The target is a bacterial prevent-host-death protein, the antitoxin partner of a toxin–antitoxin system. The site spans two helices and their connecting loop, where hydrophobic and aromatic side chains are bordered by charged ones.

Target sequence: MPAIYPSTALKNEQRALKAIADEEVVYITENGRGKYLFMSQEVHNREIKEAVEEALYEFRMAEALRASHADYAEGRSYSTREELMAAVAEKRAARAQA

The starting design is a 63-residue, three-helix minibinder: SSKVERDFRRVKAIVRGAREDLPELSEEDIERMLAELRKELEKGEPPEKVIKLGINMNLYLIP

Predicted complex (target, then binder):
């Protein structure tokens, strides 16, 4: 459950907010709307790292799918385990020579 | 829909079977691949095509 506090809590509950911000992002509202984030530098760095890793992972999957669609459209598909493993063996051999 | 769920169970079984020969692919790799393949079924792609896409994706996902 996210930590959500009104902006007045930055003044009135500072110690409690710091304790939370050491571990997670605190969401600060004004007039019932999200406006600020409050977090330690360590949490901030973790949030950035995780967002970058997630984006790179999504890109890797999207690229694999796009390449597979391209292969399928050109009649290149591996219909059996043996066909796949032959292609994998060729790729592994090429990587070893690089 | 129930058709998408039935088709996805078949796709999942085949893709997970292929993983046994590809130790480079983590469980997270497989889960994310399956999520993409489910989206293809939801778009209306036939399961026979989606199976081939999933098998081919393995080739591009190994390092």
């Amino acid at each position: 459950m996210p930590a959500i506090y009104p902006s007045t809590a930055l003044k009135n509950e500072q110690r409690a907010l710091k304790a939370i911000a050491d571990e997670e992002v605190v969401y600060i509202t004004e007039n019932g709307r999200g406006k600020y984030l409050f977090m330690s530098q360590e949490v901030h760095n973790r949030e950035i790292k995780e967002a970058v890793e997630e984006a790179l992972y999504e890109f890797r999957m999207a690229e694999a799918l796009r390449a597979s669609h391209a292969d399928y459209a050109e009649g290149r598909s591996y219909s059996t385990r043996e066909e796949l493993m032959a292609a994998v063996a060729e790729k592994r051999a090429a990587r070893a020579q690089a | 829909s129930s058709k998408v769920e039935r088709d996805f169970r078949r796709v999942k079984a085949i893709v997970r079977g292929a993983r046994e020969d590809l130790p480079e692919l983590s469980e997270e790799d497989i889960e994310r691949m399956l999520a993409e393949l489910r989206k293809e079924l939801e778009k209306g792609e036939p399961p026979e095509k989606v199976i081939k896409l999933g098998i081919n994706m393995n080739l591009y996902l190994i390092p």

Its second helix lies against target Y57, M61 and L65, its third runs across target A64, S68, Y78 and L84, and its first loop and C-terminal tail reach target V88. All structures and changes in binding described here are computational predictions, not measurements. Each candidate is made from, and compared with, the best design so far, called the reference. Substitutions always refer to the binder.

## Candidate 1

L25W/K52Y/Y60W/I62D greatly reduces predicted binding. In the reference, binder Y60 hydrogen-bonds to target D71, and binder I62 rests against target V88 and K91. The candidate cannot be placed reliably, so crowding by larger rings and a charge beside target V88 are only possible causes.

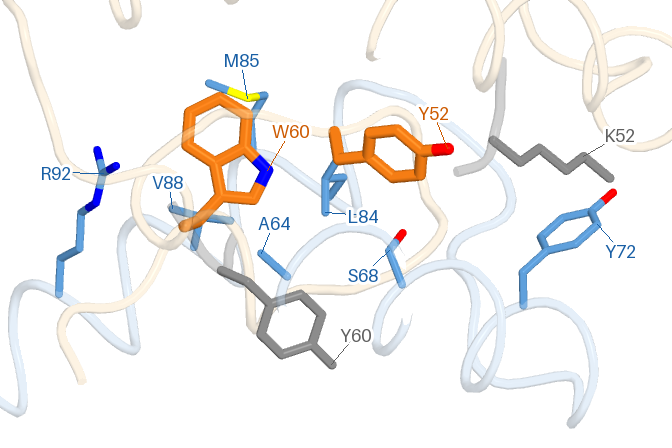
Y60W and K52Y near target A64, S68 and Y72, with old side chains gray, new ones orange and target residues blue. Dashes in these pictures mark polar contacts in a single prediction; the text follows the consensus of the predictions, so the two can differ.

## Candidate 2

With A18V/R32E/L61M/I62T, predicted binding is sharply reduced, and no dependable complex emerges. Binder R32 ordinarily forms a salt bridge with target E54. Reversing its charge plausibly turns attraction into repulsion, although the other substitutions may contribute.

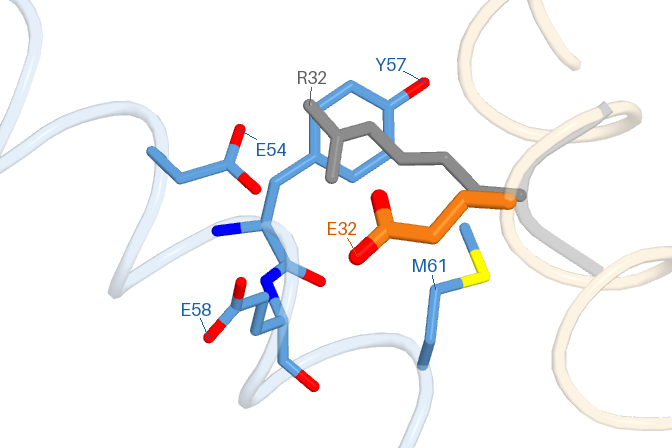
R32E overlaid on the reference pose, beside target E54, Y57, E58 and M61.

## Candidate 3

E24K/I55A/Y60E/L61F strongly reduces predicted binding and leaves the placement uncertain. Binder E24 and Y60 pair with target R92 and D71 in the reference, so both replacements would face a like charge. Alanine at binder position 55 would also cover less of target Y78 and L84.

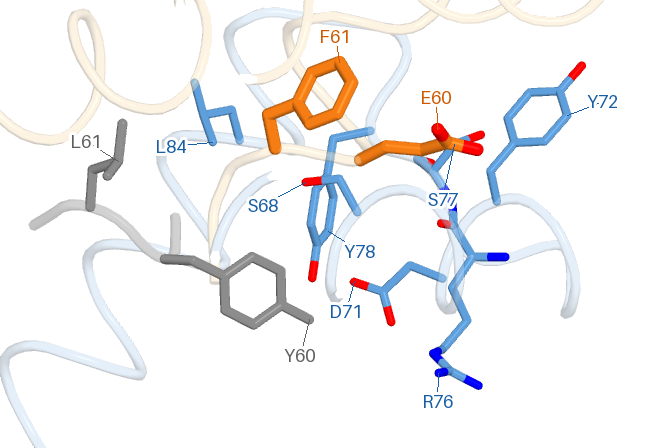
Y60E and L61F on the reference pose, with target S68, D71 and Y78.

## Candidate 4

For P23I/R32F/L59Q/I62V, predicted binding is much reduced. Phenylalanine cannot keep the salt bridge from binder R32 to target E54, and both binder residues lying against target V88 and K91 change at once. Without a trustworthy structure, the cause remains open.

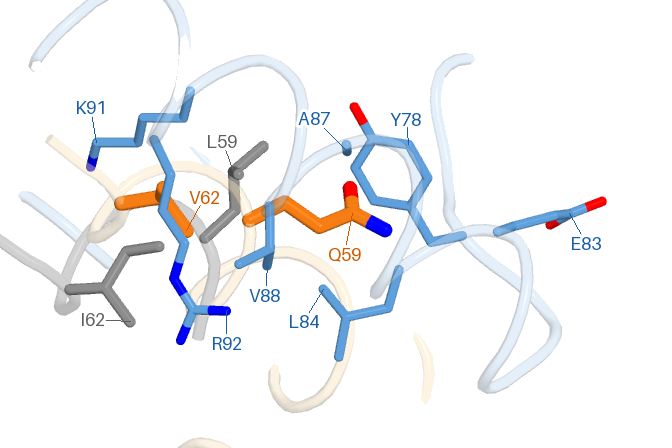
L59Q and I62V on the reference pose, near target A87, V88 and K91.

## Candidate 5

I55R/N56G/L59Q causes a large reduction in predicted binding, with no reliable arrangement of the chains. All three original residues touch target Y78, and binder N56 hydrogen-bonds to the backbone of target R76 and Y78. Changing them together may leave this design with too little hold on the target loop.

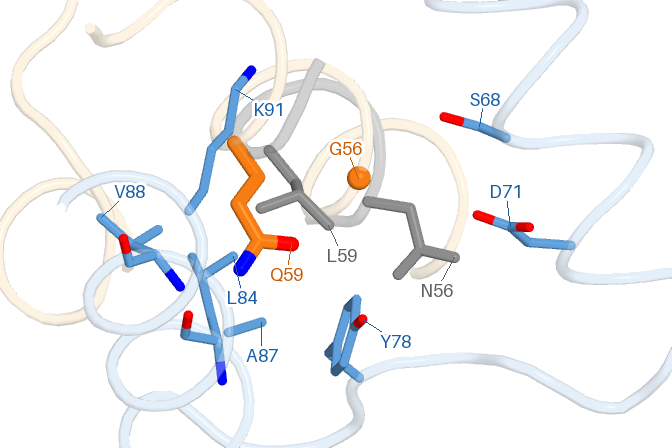
L59Q and N56G on the reference pose, near target S68, Y78 and V88.

## Candidate 6

Under E28D/D29E/L53F, predicted binding is reduced. Binder F53 adds target L65 and Y72 to the leucine's contacts. However, binder D28 loses touch with target Y57, and binder E29 keeps the salt bridge to target R60 but not the hydrogen bonds to that tyrosine. These losses may outweigh the extra packing.

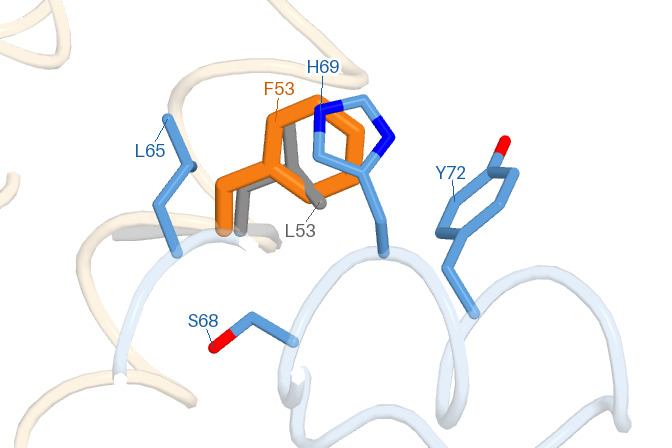
L53F among target L65, S68, H69 and Y72.

## Candidate 7

K52R/N56G/Y60R improves predicted binding, and this candidate becomes the reference. Binder R52 extends further along the target loop than the lysine, touching Y78 and S79 there and hydrogen-bonding to S77. Binder R60 replaces a hydrogen bond to target D71 with a salt bridge, despite lying near the positively charged target R76. Binder G56 gives up the asparagine's hydrogen bonds to the loop. The arginines plausibly more than compensate, but no substitution is tested alone.

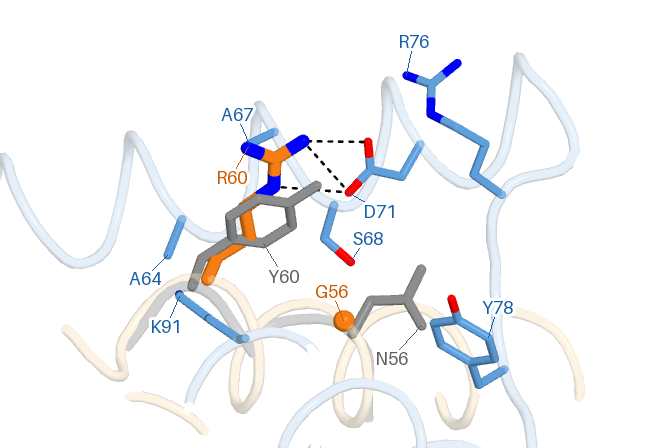
Y60R and N56G beside target S68, D71, R76 and Y78.

## Candidate 8

L25W/R52Y/M57W leaves predicted binding greatly reduced and the complex poorly defined. Tyrosine probably cannot reproduce the hydrogen bonds from binder R52 to target S77. Tryptophan may also be too bulky where binder M57 fits against target A64 and L65.

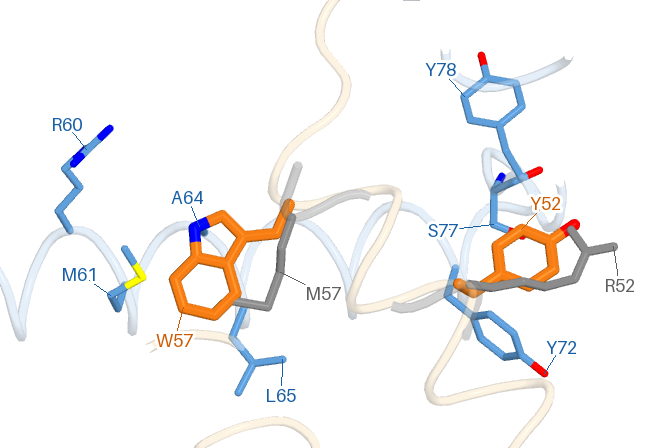
R52Y and M57W on the reference pose, near target A64, L65, Y72 and S77.

## Candidate 9

With E45P/L53A/L61M, predicted binding is strongly reduced. Binder M61 retains the leucine's contacts, whereas binder A53 keeps a backbone hydrogen bond but no longer packs against target S68 and H69. Binder R52 also loses part of its hold on the target loop. Lost packing at position 53 is a likely contributor, though the proline could alter the binder's own loop.

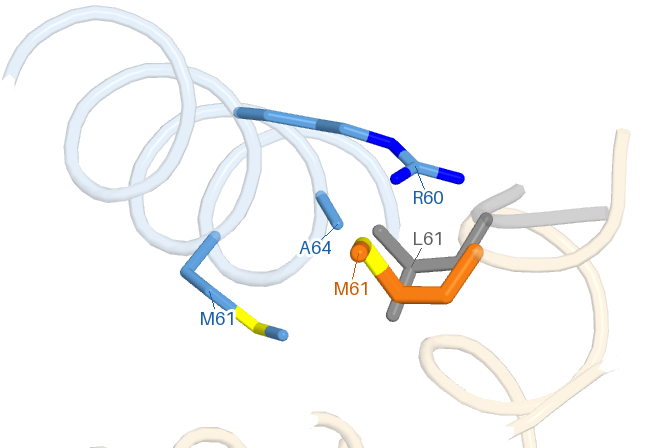
L61M against target R60, M61 and A64.

## Candidate 10

I14T/R52Q/I55W leaves predicted binding essentially unchanged, and the reference is retained. Binder Q52 keeps a hydrogen bond to target S77 but loses the one to its backbone, while binder W55 preserves the isoleucine's contacts and reaches target R81. Small gains and losses may cancel.

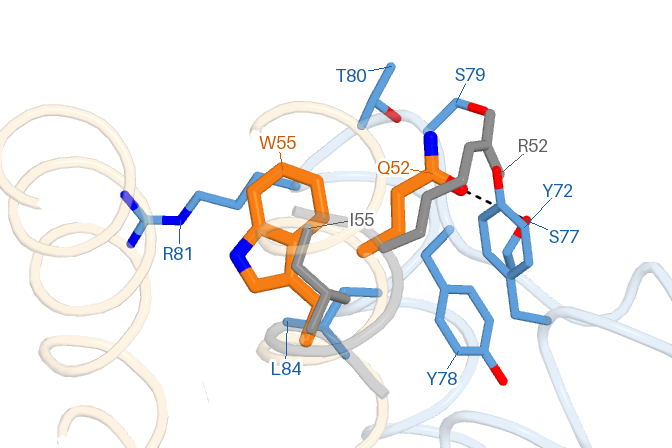
R52Q and I55W along target S77, Y78, R81 and L84.

## Candidate 11

L22K/N58L/L59F/I62Y sharply reduces predicted binding. Binder L22, L59 and I62 all meet target V88 in the reference. A charge and two aromatic rings may suit this compact hydrophobic patch poorly, but no reliable structure is available to confirm it.

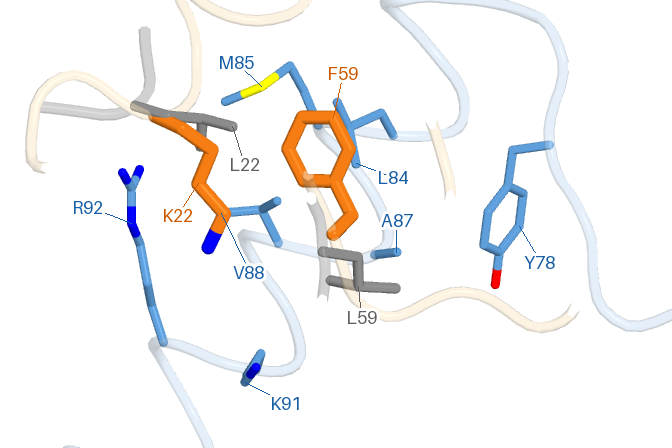
L59F and L22K on the reference pose, around target M85, V88 and K91.

## Candidate 12

After E20K/N58M/L59R, predicted binding is about the same, so these substitutions are not carried forward. The salt bridge from binder E20 to target R81 disappears. Binder R59 trades contact with target V88 for Y78 and keeps its backbone hydrogen bond to target K91 despite their like charges. Position 59 therefore appears not to require a hydrophobic residue.

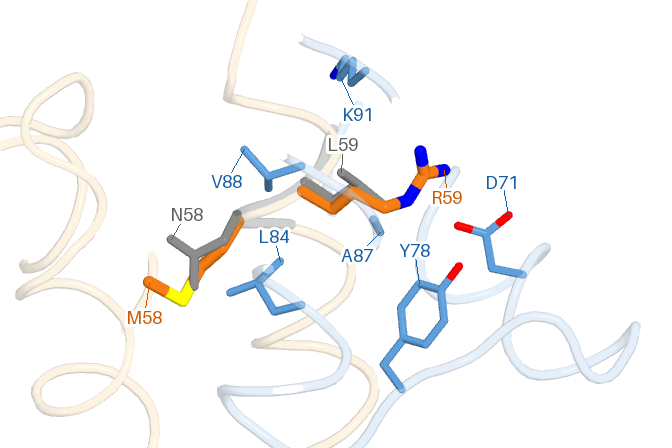
L59R and N58M near target Y78, L84, A87 and K91.

## Candidate 13

E45P/R52Y/I55V/P63A gives greatly reduced predicted binding and no dependable placement. In the reference, binder R52 and I55 together cover target S77 through T80. Replacing the arginine and shortening the isoleucine could loosen that contact, although the proline changes may also matter.

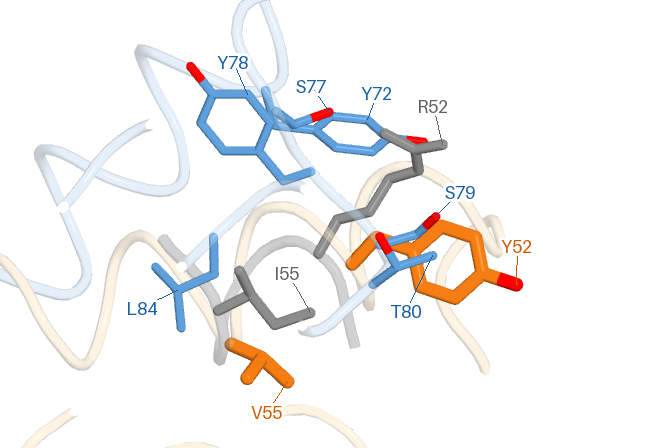
R52Y and I55V on the reference pose, along target Y72, S77, Y78 and T80.

## Candidate 14

For E45R/R52L/L59G, predicted binding is heavily reduced, and the geometry is unresolved. Leucine lacks the polar group that binder R52 offers target S77. Glycine at binder position 59 removes the side chain facing target A87 and V88 and may destabilize the helix.

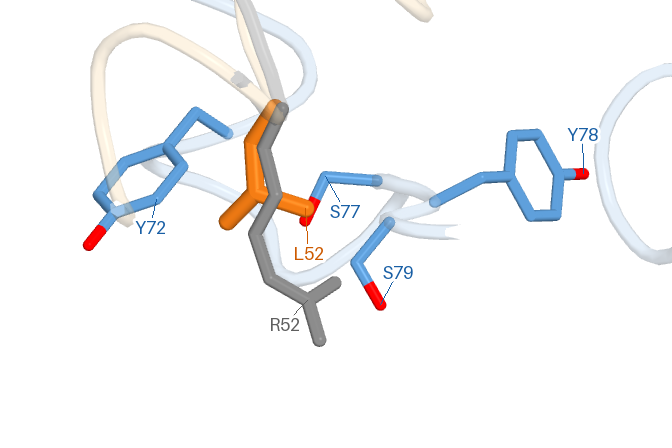
R52L on the reference pose, beside target Y72, S77, Y78 and S79.

## Candidate 15

D21T/E40D/E45K/R60Q greatly reduces predicted binding, and the binder docks differently. The salt bridges from binder D21 to target R81 and from binder R60 to target D71 are lost. Binder position 40 leaves target L65 and H69 to pair with target R81. The original charge pairs may thus help set the orientation.

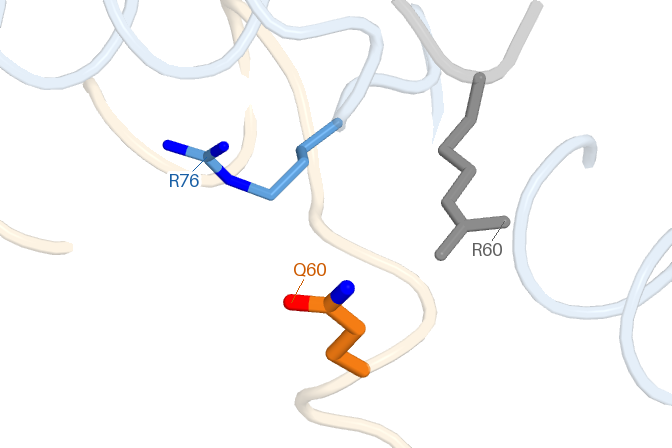
R60Q near target R76, with the reference overlaid on the candidate's pose.

## Candidate 16

With R32W/R52S/L59F/R60N, predicted binding is much reduced. The binder shifts, placing its W32 against target R81, L84 and M85, while its S52 and N60 only graze the target and F59 makes no lasting contact. Removing three arginines probably releases the polar anchors at target E54, S77 and D71.

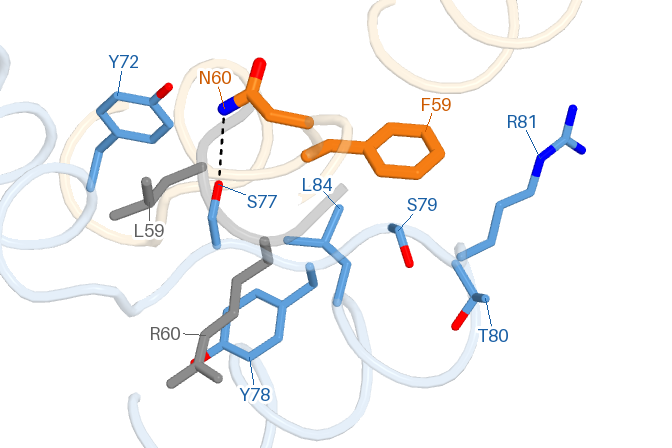
R60N and L59F near target S77, Y78 and S79, with the reference overlaid on the candidate's pose.

## Candidate 17

E36L/I55R/N58Q/L59Q yields improved predicted binding and becomes the reference. Binder L36 packs against target M61, where the glutamate only brushed target L65. Binder R55 hydrogen-bonds to the backbone of target Y78 and S79 while retaining most of the isoleucine's packing, as arginine's long chain and polar tip allow. Binder Q58 stays on target L84, and binder Q59 touches target Y78 and V88. Elsewhere, binder R32 gains a salt bridge to target E58, while binder R52 loses some loop contacts. The gain cannot be assigned to one substitution.

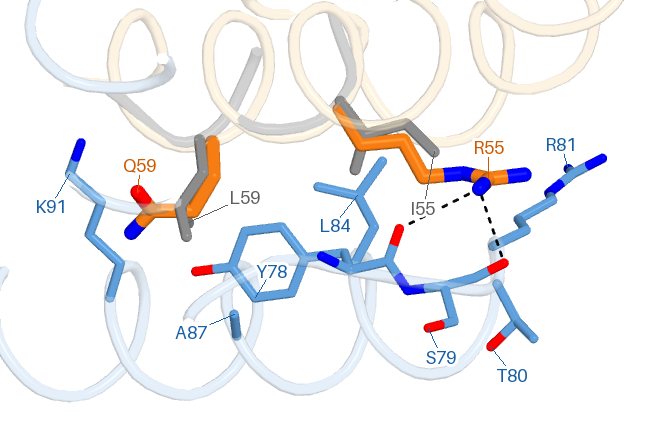
I55R and L59Q beside target Y78, S79, L84 and K91.

## What the target favors

Candidate 17 is the best design overall, with a confidently modelled interface and greatly improved predicted binding relative to the start. It carries E36L/K52R/I55R/N56G/N58Q/L59Q/Y60R.

Final sequence: SSKVERDFRRVKAIVRGAREDLPELSEEDIERMLALLRKELEKGEPPEKVIRLGRGMQQRLIP

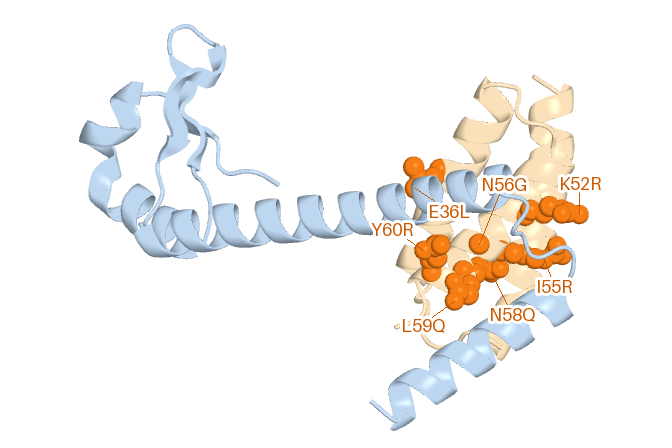
The final complex, with the target pale blue, the binder pale orange and side chains that differ from the start as orange spheres.

This design contains all three substitutions of candidate 5, which greatly reduce predicted binding in the starting background. Their effect therefore depends on context, perhaps on support from binder R52 and R60.

The predictions favor moderately sized hydrophobic side chains along the target helices: binder L36, L53, M57 and L61 over the stretch from target M61 to H69, and binder L22 and I62 at target V88. At the target loop from S77 to S79, they favor long side chains that both pack and donate hydrogen bonds, as arginines at binder positions 52 and 55 do. Complementary charges surround this core, with binder R32 facing target E54 and E58, binder R60 facing target D71, and binder D21, E24 and D29 facing target R81, R92 and R60, respectively. Binder positions 58 and 59 can accept glutamine in this setting.

The predictions disfavor reversing these charge pairs, placing tyrosine or leucine at binder position 52, shrinking binder L53, and crowding target V88 with aromatic rings. Every candidate that replaces binder I62 also fares poorly. Because all candidates combine several substitutions, each of these preferences remains an inference.